A proline sits in a helix among charged side chains, with an arginine just before it and a series of aspartates and a glutamate after it. It marks the site on a winged helix-turn-helix transcriptional regulator from Bacteroidales that is addressed here by an antibody Fv. All structures and outcomes below come from computation, so better and worse describe predictions, not measured affinities.

Target sequence: MKQNEKMVELDIDTLGHYLDRALNVLIKRLNSVFKERGIDLQHAQFIILKVLYCRDGLSQRELAFQLGKDPAAVCRAVKYLENKGYVEQRPVNGTTNHVFLTERAKEIRPDIDGIADEITSLGLNGLDDEQIKNGIIFLTHIYHSAKP

Starting design: VH: DVQLQESGPSLVKPSQTLSLTCSVTGDPESVVGWSWIRKFPGNRLEYMGYVWTDGTAFYNPSLKSRISITRDTSKNQYYLDLNSVTTEDTATYYCANRTLAYWGQGTLVTVSA VL: DIVLTQSPATLSVTPGNSVSLSCRASQSVGDSLHWYQQKSHESPRLLIKYASSLESGIPSRFSGSGSGTDFTLSINSVETEDFGMYFCQQSKRRLYTFGGGTKLEIK

A model of the two together, with the target as the first chain:
């Protein structure tokens, strides 16, 4: 019986668990706000757009590398973005397709950036500037030290 | 092709509430939030806050106890209420989309006894 | 609050010459810095978004550069319709802030 599965409360006190919980709650809020405001994006597509806003015209392999994501996940997200008119793919140096922002993606950038800032501001509420600065330094150190 | 137009009183007495309306025409579905900005004498611009189409608002903390920004999406109208005004609230008031790409023409509001 | 300091306060130029206007932020805003023009009796007009992206319909003689804390608006070969006020604005935080402006006037 499904009801007989044992529920165990775990006190998981590892850095990875704290990071995962914090990230997942922010993703859930981001997706919820996008839906409420009629934006046809989720976190998976949003992060691809954020990378392309920094450097347009990356290949799917370069996107996967920058995001630390499985190539299949990037492929699915790029196809979604292309179907919705946010990106287009064009050959570069012969045969390899690169992903480029459309005008629709450039036009929506201020809104999705604003929503992301709103969500992070909610998560940082009650912290002072020094705490926030030190938190960013902490996360940046982890990224650079653990990055393959 | 979004067009915004402010309307409301040009003269308000101290301690009263300043109420302005922004009417939006053109393609309002391409705009998902609206801002109010004011320009003081001497060319200083101050961002007052915004409202999203879902009613979520953000206010400049310096104004948060006095300001309300609301919407009526059925009329494509957005509203500013600023309570307990003083002569220091004399400014030209602009409505704009949330990202400040489209601005109304502005309306001068004078607060004077 | 992120404070934006614009310099110079006034810039006199002969039409045909080029100018640069400065905006300095009190803390990094990344590329979330935008430039506006406001002529007498008009509302602000967006010129440059995200430090360097020219808004549709704006003449190519306008350009923007910079990131972080130091930003520049450049006008190549100033024309008579370019005289007026220029403001920078940051959108790194929800509390948008503006610079104090630079007045571009005829020499």
């Amino acid at each position: 019986m499904k009801q007989n599965e044992k529920m165990v409360e775990l006190d998981i006190d590892t850095l990875g668990h704290y990071l995962d919980r914090a990230l997942n709650v922010l993703i859930k809020r981001l997706n919820s706000v996008f839906k409420e405001r009629g934006i046809d994006l989720q976190h998976a597509q949003f992060i691809i757009l954020k990378v392309l806003y920094c450097r347009d015209g990356l290949s799917q392999r370069e996107l996967a590398f920058q995001l630390g994501k499985d190539p299949a996940a990037v492929c699915r997200a790029v196809k979604y973005l292309e179907n919705k008119g946010y990106v287009e793919q064009r050959p570069v140096n012969g045969t390899t397709n690169h992903v480029f922002l459309t005008e629709r993606a450039k036009e929506i950038r201020p809104d999705i950036d604003g929503i992301a800032d709103e969500i992070t501001s909610l998560g940082l509420n009650g912290l002072d500037d020094e705490q926030i600065k030190n938190g960013i330094i902490f996360l940046t150190h982890i990224y650079h030290s653990a990055k393959p | 092709d979004v067009q915004l137009q402010e309307s409301g009183p040009s003269l308000v007495k101290p301690s009263q509430t300043l109420s302005l309306t922004c009417s939006v025409t053109g393609d309002p579905e391409s705009v998902v939030g609206w801002s109010w900005i004011r320009k003081f004498p001497g060319n200083r611009l101050e961002y007052m806050g915004y409202v999203w189409t879902d009613g979520t608002a953000f206010y400049n903390p310096s104004l948060k106890s006095r300001i309300s920004i609301t919407r009526d999406t059925s009329k494509n109208q957005y509203y500013l209420d600023l309570n307990s005004v003083t002569t220091e609230d004399t400014a030209t008031y602009y409505c704009a989309n949330r990202t400040l790409a489209y601005w109304g023409q502005g309306t001068l509001v004078t607060v004077s006894a | 609050d992120i404070v934006l300091t614009q310099s110079p306060a006034t810039l006199s130029v002969t039409p045909g010459n080029s100018v640069s206007l400065s905006c300095r932020a009190s803390q990094s805003v990344g590329d979330s810095l935008h430039w506006y023009q406001q002529k007498s009796h008009e509302s602000p007009r967006l010129l440059i978004k995200y430090a360097s992206s020219l808004e549709s319909g704006i003449p190519s003689r306008f350009s923007g550069s910079g990131s972080g804390t130091d930003f520049t608006l450049s006008i190549n070969s100033v024309e008579t319709e370019d005289f007026g006020m220029y403001f920078c604005q940051q959108s790194k935080r929800r509390l948008y802030t503006f610079g104090g402006g630079t007045k571009l006037e005829i020499k």

Binder residues carry H: for the heavy chain or L: for the light chain and are numbered sequentially along each; target residues have no prefix. The starting design is the first running best.

Round 1 combines H:T56R and H:R98K. H:T56, in CDR-H2, only grazes R37 and E118, while H:R98, in CDR-H3, forms a salt bridge with D111 and a hydrogen bond to the P110 backbone. In this variant, predicted recognition of the target is far poorer than in the running best. No reliable bound arrangement emerges, and both mutations are dropped. Lysine keeps the charge but may fail to span two partners as arginine's broad guanidinium can; the new H:R56 could also repel R37.

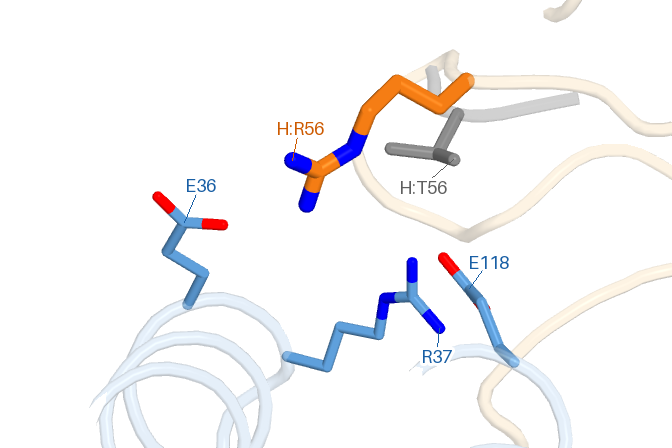
H:T56R overlaid on the earlier pose near E36, R37 and E118, with the old side chain gray, the new one orange and target residues blue. Here and below, any dashes link polar atoms that lie close in one sampled model; some don't hold up in repeat predictions, and the text doesn't count them.

Round 2 makes H:V32I and H:Y50M. H:V32, in CDR-H1, rests against D111, and H:Y50, in CDR-H2, brushes E118. Computed affinity after the two mutations is improved, and both are kept. H:I32 reaches I39 as well as D111, H:M50 makes no lasting contact, and H:W52 loses its packing against D111. Isoleucine's extra carbon plausibly adds hydrophobic contact with I39, although neither mutation is tested alone.

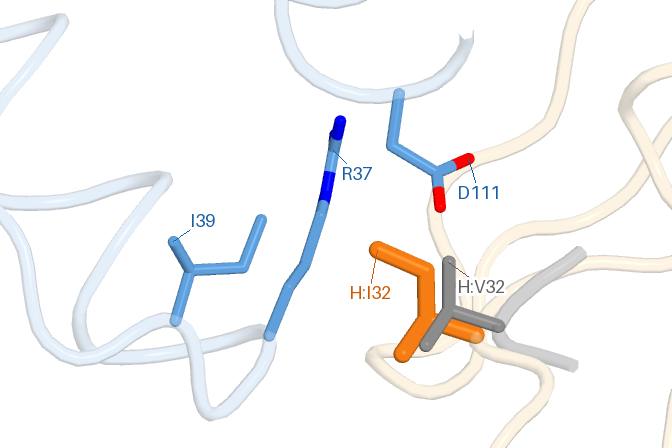
H:V32I beside R37, I39 and D111.

Round 3 pairs H:W52F with L:D31N. H:W52, in CDR-H2, lies against R37 and I115, and L:D31, in CDR-L1, forms a salt bridge with R109. Relative to the running best, the pair makes a far poorer predicted binder and is discarded. The complex is too uncertain to read, but a smaller ring may cover less of the site, and a neutral amide cannot balance the charge of R109.

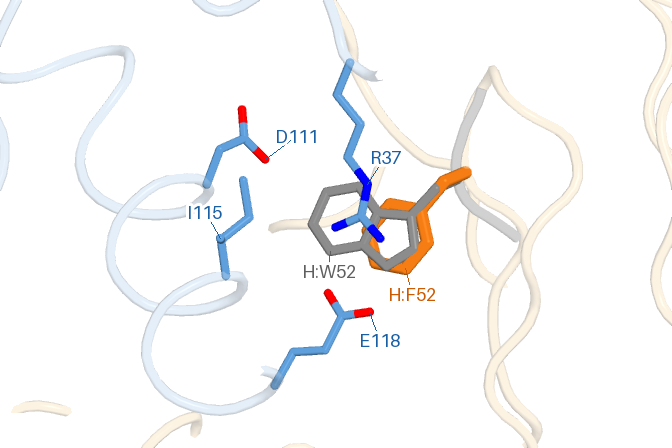
H:W52F overlaid on the earlier pose, with R37, D111, I115 and E118.

Round 4 introduces H:I32L and H:T99Y. H:I32 touches I39 and D111, and H:T99, in CDR-H3, touches P110. Within this binder, the changes sharply decrease modelled affinity and are set aside. The variant has no dependable placement on the target, so contacts offer no explanation.

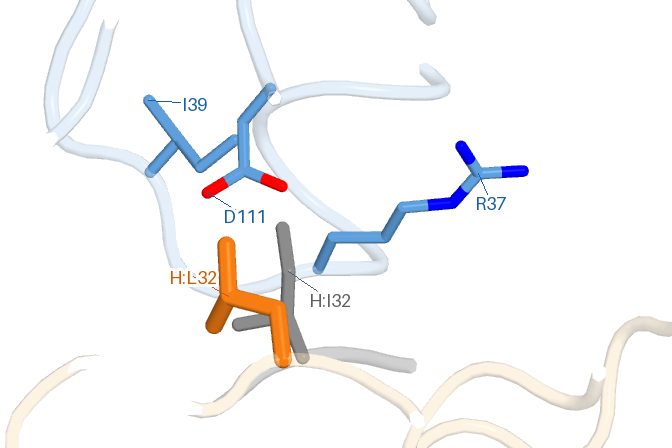
H:I32L beside R37, I39 and D111.

Round 5 tries L:Y50D and L:K92R. L:Y50, in CDR-L2, lies over R109 and P110 and hydrogen-bonds to D113; L:K92, in CDR-L3, scarcely reaches D117. In this binder, the mutations greatly reduce predicted binding, leaving no credible complex, and neither is kept. Aspartate removes the ring and would put a negative charge near D113, which seems more disruptive than exchanging two basic residues at the rim.

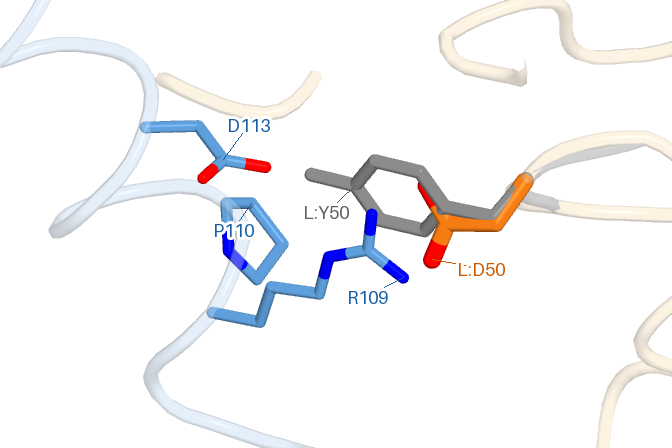
L:Y50D overlaid on the earlier pose, with R109, P110 and D113.

Round 6 combines H:R98K with L:D31W, replacing the arginine that holds P110 and D111 and the aspartate that pairs with R109. As a result, expected affinity decreases steeply, and the running best stands. The binding geometry is unresolved. Disturbing two salt bridges at once is a likely cause, though lysine's share again cannot be separated.

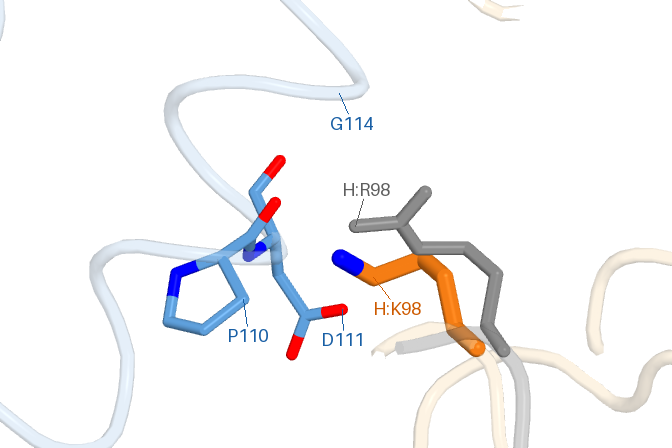
H:R98K overlaid on the earlier pose, with P110, D111 and G114.

Round 7 makes H:D54Q and L:R94Y. H:D54, in CDR-H2, lies against R37 and forms a salt bridge with it. L:R94, in CDR-L3, contacts D117 and E118, and its backbone hydrogen-bonds to D117. In this variant, computed recognition is far poorer, and the pair is dropped. No trustworthy structure results. Losing the charge opposite R37 may be responsible, while the tyrosine's own effect is unknown.

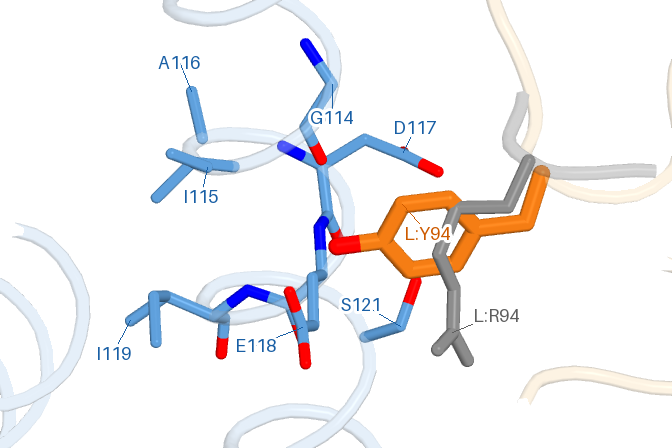
L:R94Y overlaid on the earlier pose, with G114 through I119 and S121.

Round 8 brings H:D54N and L:Y50W, altering the partner of R37 and the tyrosine that meets R109, P110 and D113. Predicted affinity afterward is much reduced, with no settled binding mode, and neither mutation stays. Asparagine has roughly aspartate's shape without its charge, and tryptophan is bulkier than tyrosine and lacks its hydroxyl. Either difference could matter.

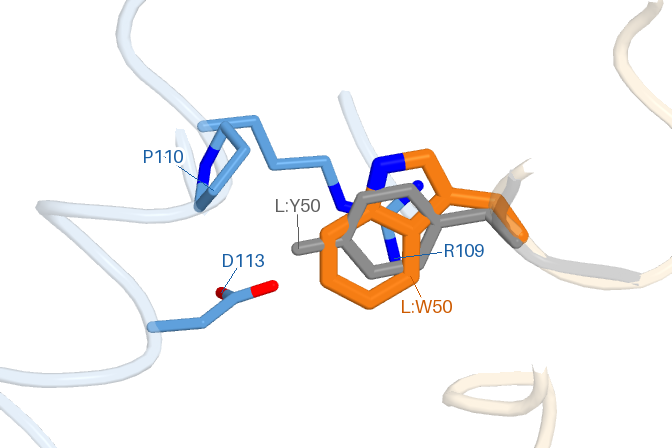
L:Y50W overlaid on the earlier pose, with R109, P110 and D113.

Round 9 tests L:R94F alone, at the arginine lying along D117 and E118. Relative to the running best, it makes a better predicted binder and is carried forward. L:F94 retains the backbone hydrogen bond to D117 but gives up the arginine's packing. Elsewhere, H:W52 regains D111 and H:F58 settles against E118, so the benefit may be indirect, through better seating of the heavy chain. Since an aromatic ring is acceptable here, H:D54Q becomes the likelier cause of the loss in round 7, although tyrosine's hydroxyl could also have interfered.

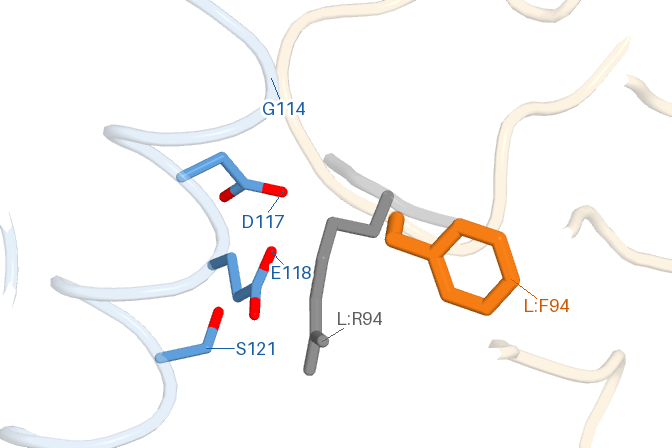
L:R94F beside G114, D117, E118 and S121.

Round 10 pairs L:Y50Q with L:R93S. L:Y50 still engages R109, P110 and D113, whereas L:R93, a CDR-L3 residue salt-bridged to D117 at the start, now only skims it. The changes strongly decrease the binder's computed affinity and are rejected. No clear interface remains to inspect. Glutamine can form hydrogen bonds, but probably cannot replace a flat ring laid against arginine and proline.

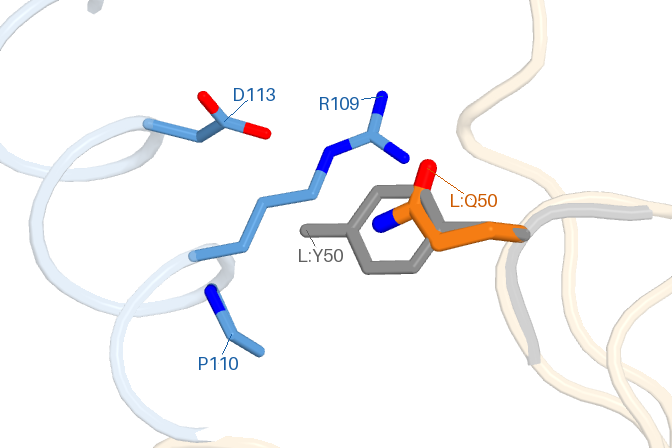
L:Y50Q overlaid on the earlier pose, with R109, P110 and D113.

Round 11 combines H:D54P and L:Y50W. H:D54 pairs with R37 while lying close to the like-charged E36, and L:Y50 spans R109, P110 and D113. In this binder, the mutations greatly reduce modelled binding and are not retained. The docking is uncertain. Any relief from E36 repulsion seems outweighed by the lost salt bridge, proline's constraint on the loop, or the larger light-chain ring.

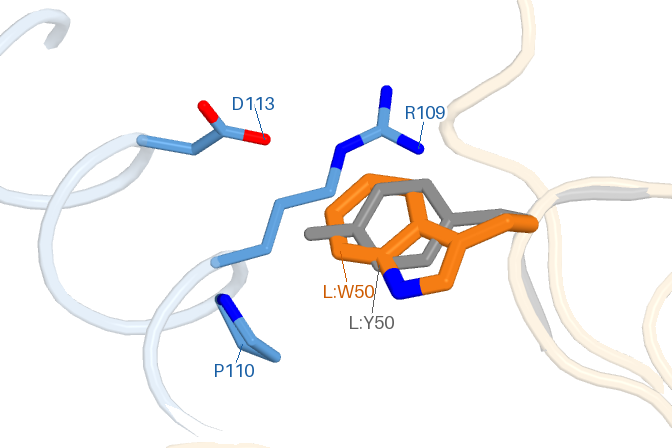
L:Y50W overlaid on the earlier pose, near R109, P110 and D113.

Round 12 makes L:Y50T and L:Y96R, replacing the tyrosine bonded to D113 and a CDR-L3 tyrosine that lightly touches G114. As a result, predicted affinity falls far below that of the running best, which stays. No convincing complex forms. Threonine has a hydroxyl but is probably too short to deliver it to D113, and arginine may fit badly near the junction of the two antibody chains.

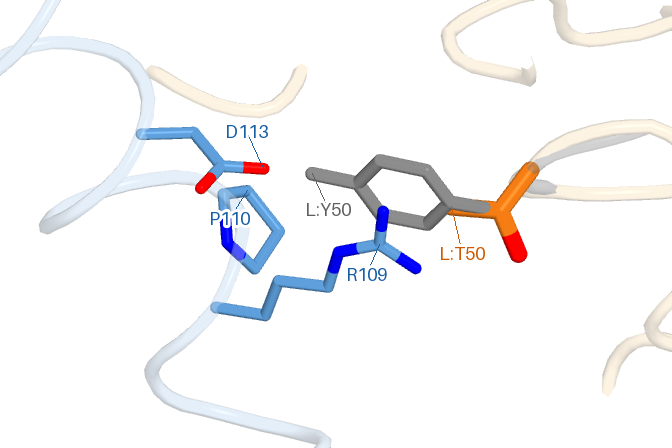
L:Y50T overlaid on the earlier pose, with R109, P110 and D113.

Round 13 changes two CDR-H2 aromatics with H:W52V and H:F58H. The tryptophan covers R37, D111 and I115, and the phenylalanine rests on E118. In this variant, expected recognition is far poorer, and both mutations are discarded. Its position on the target is undefined. Valine probably cannot bridge the R37 and I115 helices as the broad indole does, though histidine may add to the loss.

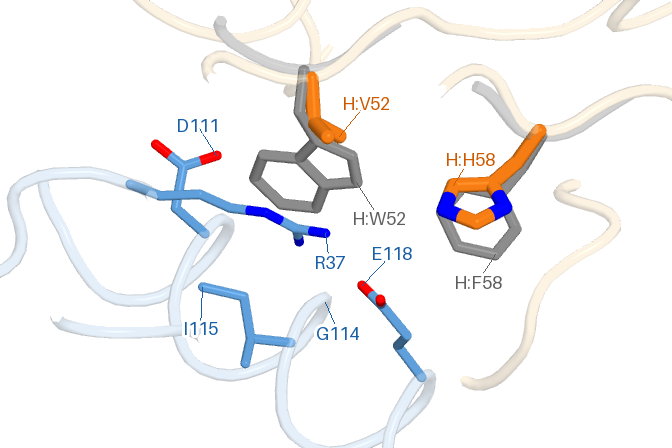
H:W52V and H:F58H overlaid on the earlier pose, with R37, D111, G114, I115 and E118.

Round 14 tries H:D54E and L:Y50R, at the aspartate paired with R37 and the tyrosine over R109, P110 and D113. Computed affinity afterward is much reduced, without a reliable structure, and the running best is unchanged. Glutamate preserves the charge, but its length may misalign the salt bridge or bring it nearer E36. Arginine might pair with D113, yet would also face the positive R109.

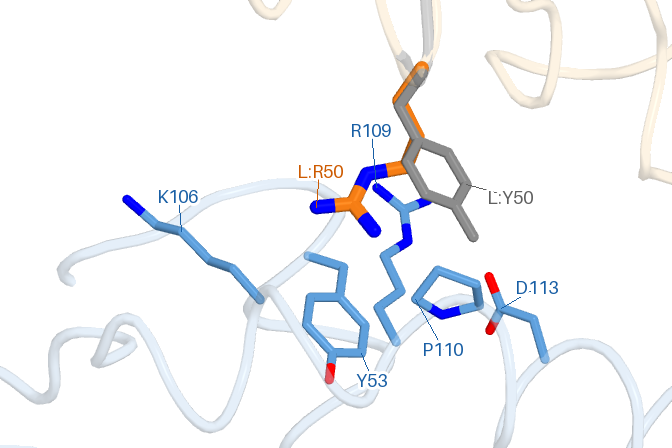
L:Y50R overlaid on the earlier pose, with Y53, K106, R109, P110 and D113.

Round 15 applies H:I32L and H:T99Y, as in round 4. H:I32 contacts I39 and D111, and H:T99 contacts P110. Relative to the running best, the pair makes a better predicted binder, and both are kept. H:L32 holds the same partners, and H:Y99 lies against P110, which L:Y50 relinquishes. Aromatic rings often stack well on proline, but the gain cannot be assigned to either mutation. The only difference from round 4 is L:R94F, which may seat the binder so that the pair fits; variability in the prediction could also contribute.

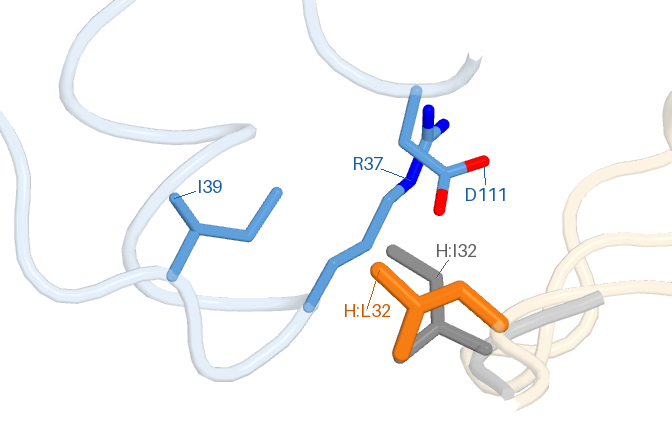
H:I32L beside R37, I39 and D111.

Round 16 tests H:R98Y alone, at the arginine that bonds to the P110 backbone and pairs with D111. The change greatly decreases predicted affinity and is dropped. H:Y98 rests on P110 and hydrogen-bonds to the backbones of P110 and D111 and to the D111 side chain. However, the binder shifts, and packing is lost between H:W52 and D111 and between H:D54 and R37. The neutral contacts apparently cannot repay the missing salt bridge and the displacement.

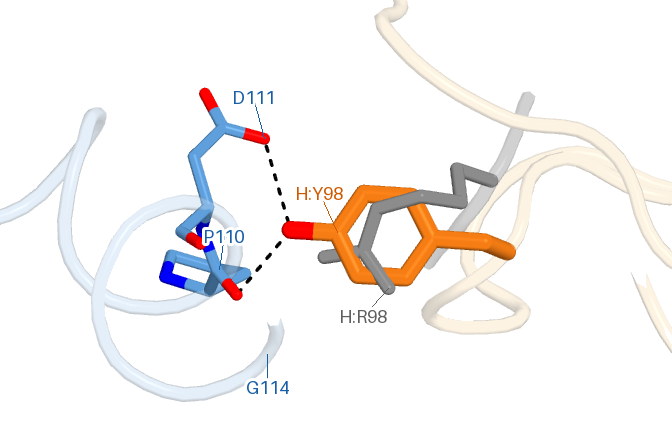
H:R98Y beside P110, D111 and G114.

The best design overall is that of round 15, carrying H:V32L, H:Y50M, H:T99Y and L:R94F. It is predicted to bind far better than the start, with a confidently modelled interface.

Final design: VH: DVQLQESGPSLVKPSQTLSLTCSVTGDPESVLGWSWIRKFPGNRLEYMGMVWTDGTAFYNPSLKSRISITRDTSKNQYYLDLNSVTTEDTATYYCANRYLAYWGQGTLVTVSA VL: DIVLTQSPATLSVTPGNSVSLSCRASQSVGDSLHWYQQKSHESPRLLIKYASSLESGIPSRFSGSGSGTDFTLSINSVETEDFGMYFCQQSKRFLYTFGGGTKLEIK

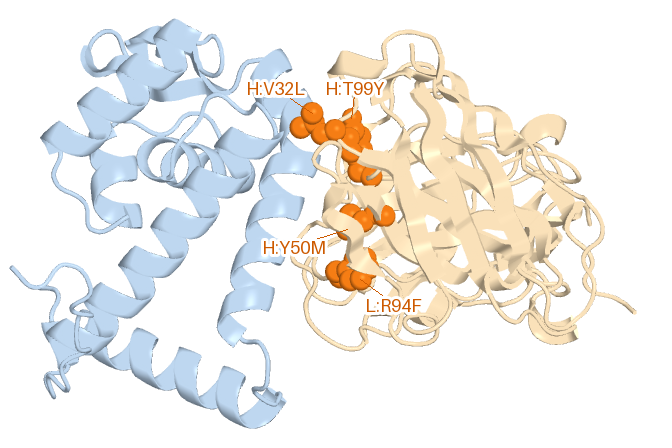
The final complex, with the target pale blue, the binder pale orange and side chains that differ from the start as orange spheres.

For this target, the predictions favor matched charges set among aromatic rings. Arginine at H:98 pairs with D111, and aspartates at H:54 and L:31 pair with R37 and R109. Tryptophan at H:52 spans R37, D111 and I115, while tyrosine at L:50 offers its ring to R109 and a hydrogen bond to D113. Around these, the models prefer phenylalanine at L:94, whose backbone holds D117, and phenylalanine at H:58 against E118. With L:F94 present, they also favor leucine at H:32 against I39 together with tyrosine at H:99 against P110.

The predictions argue against neutralizing or reshaping the salt-bridging side chains, shrinking H:W52 or replacing L:Y50. Of these cautions, only that against H:R98Y rests on an isolated mutation; the others are inferred from pairs.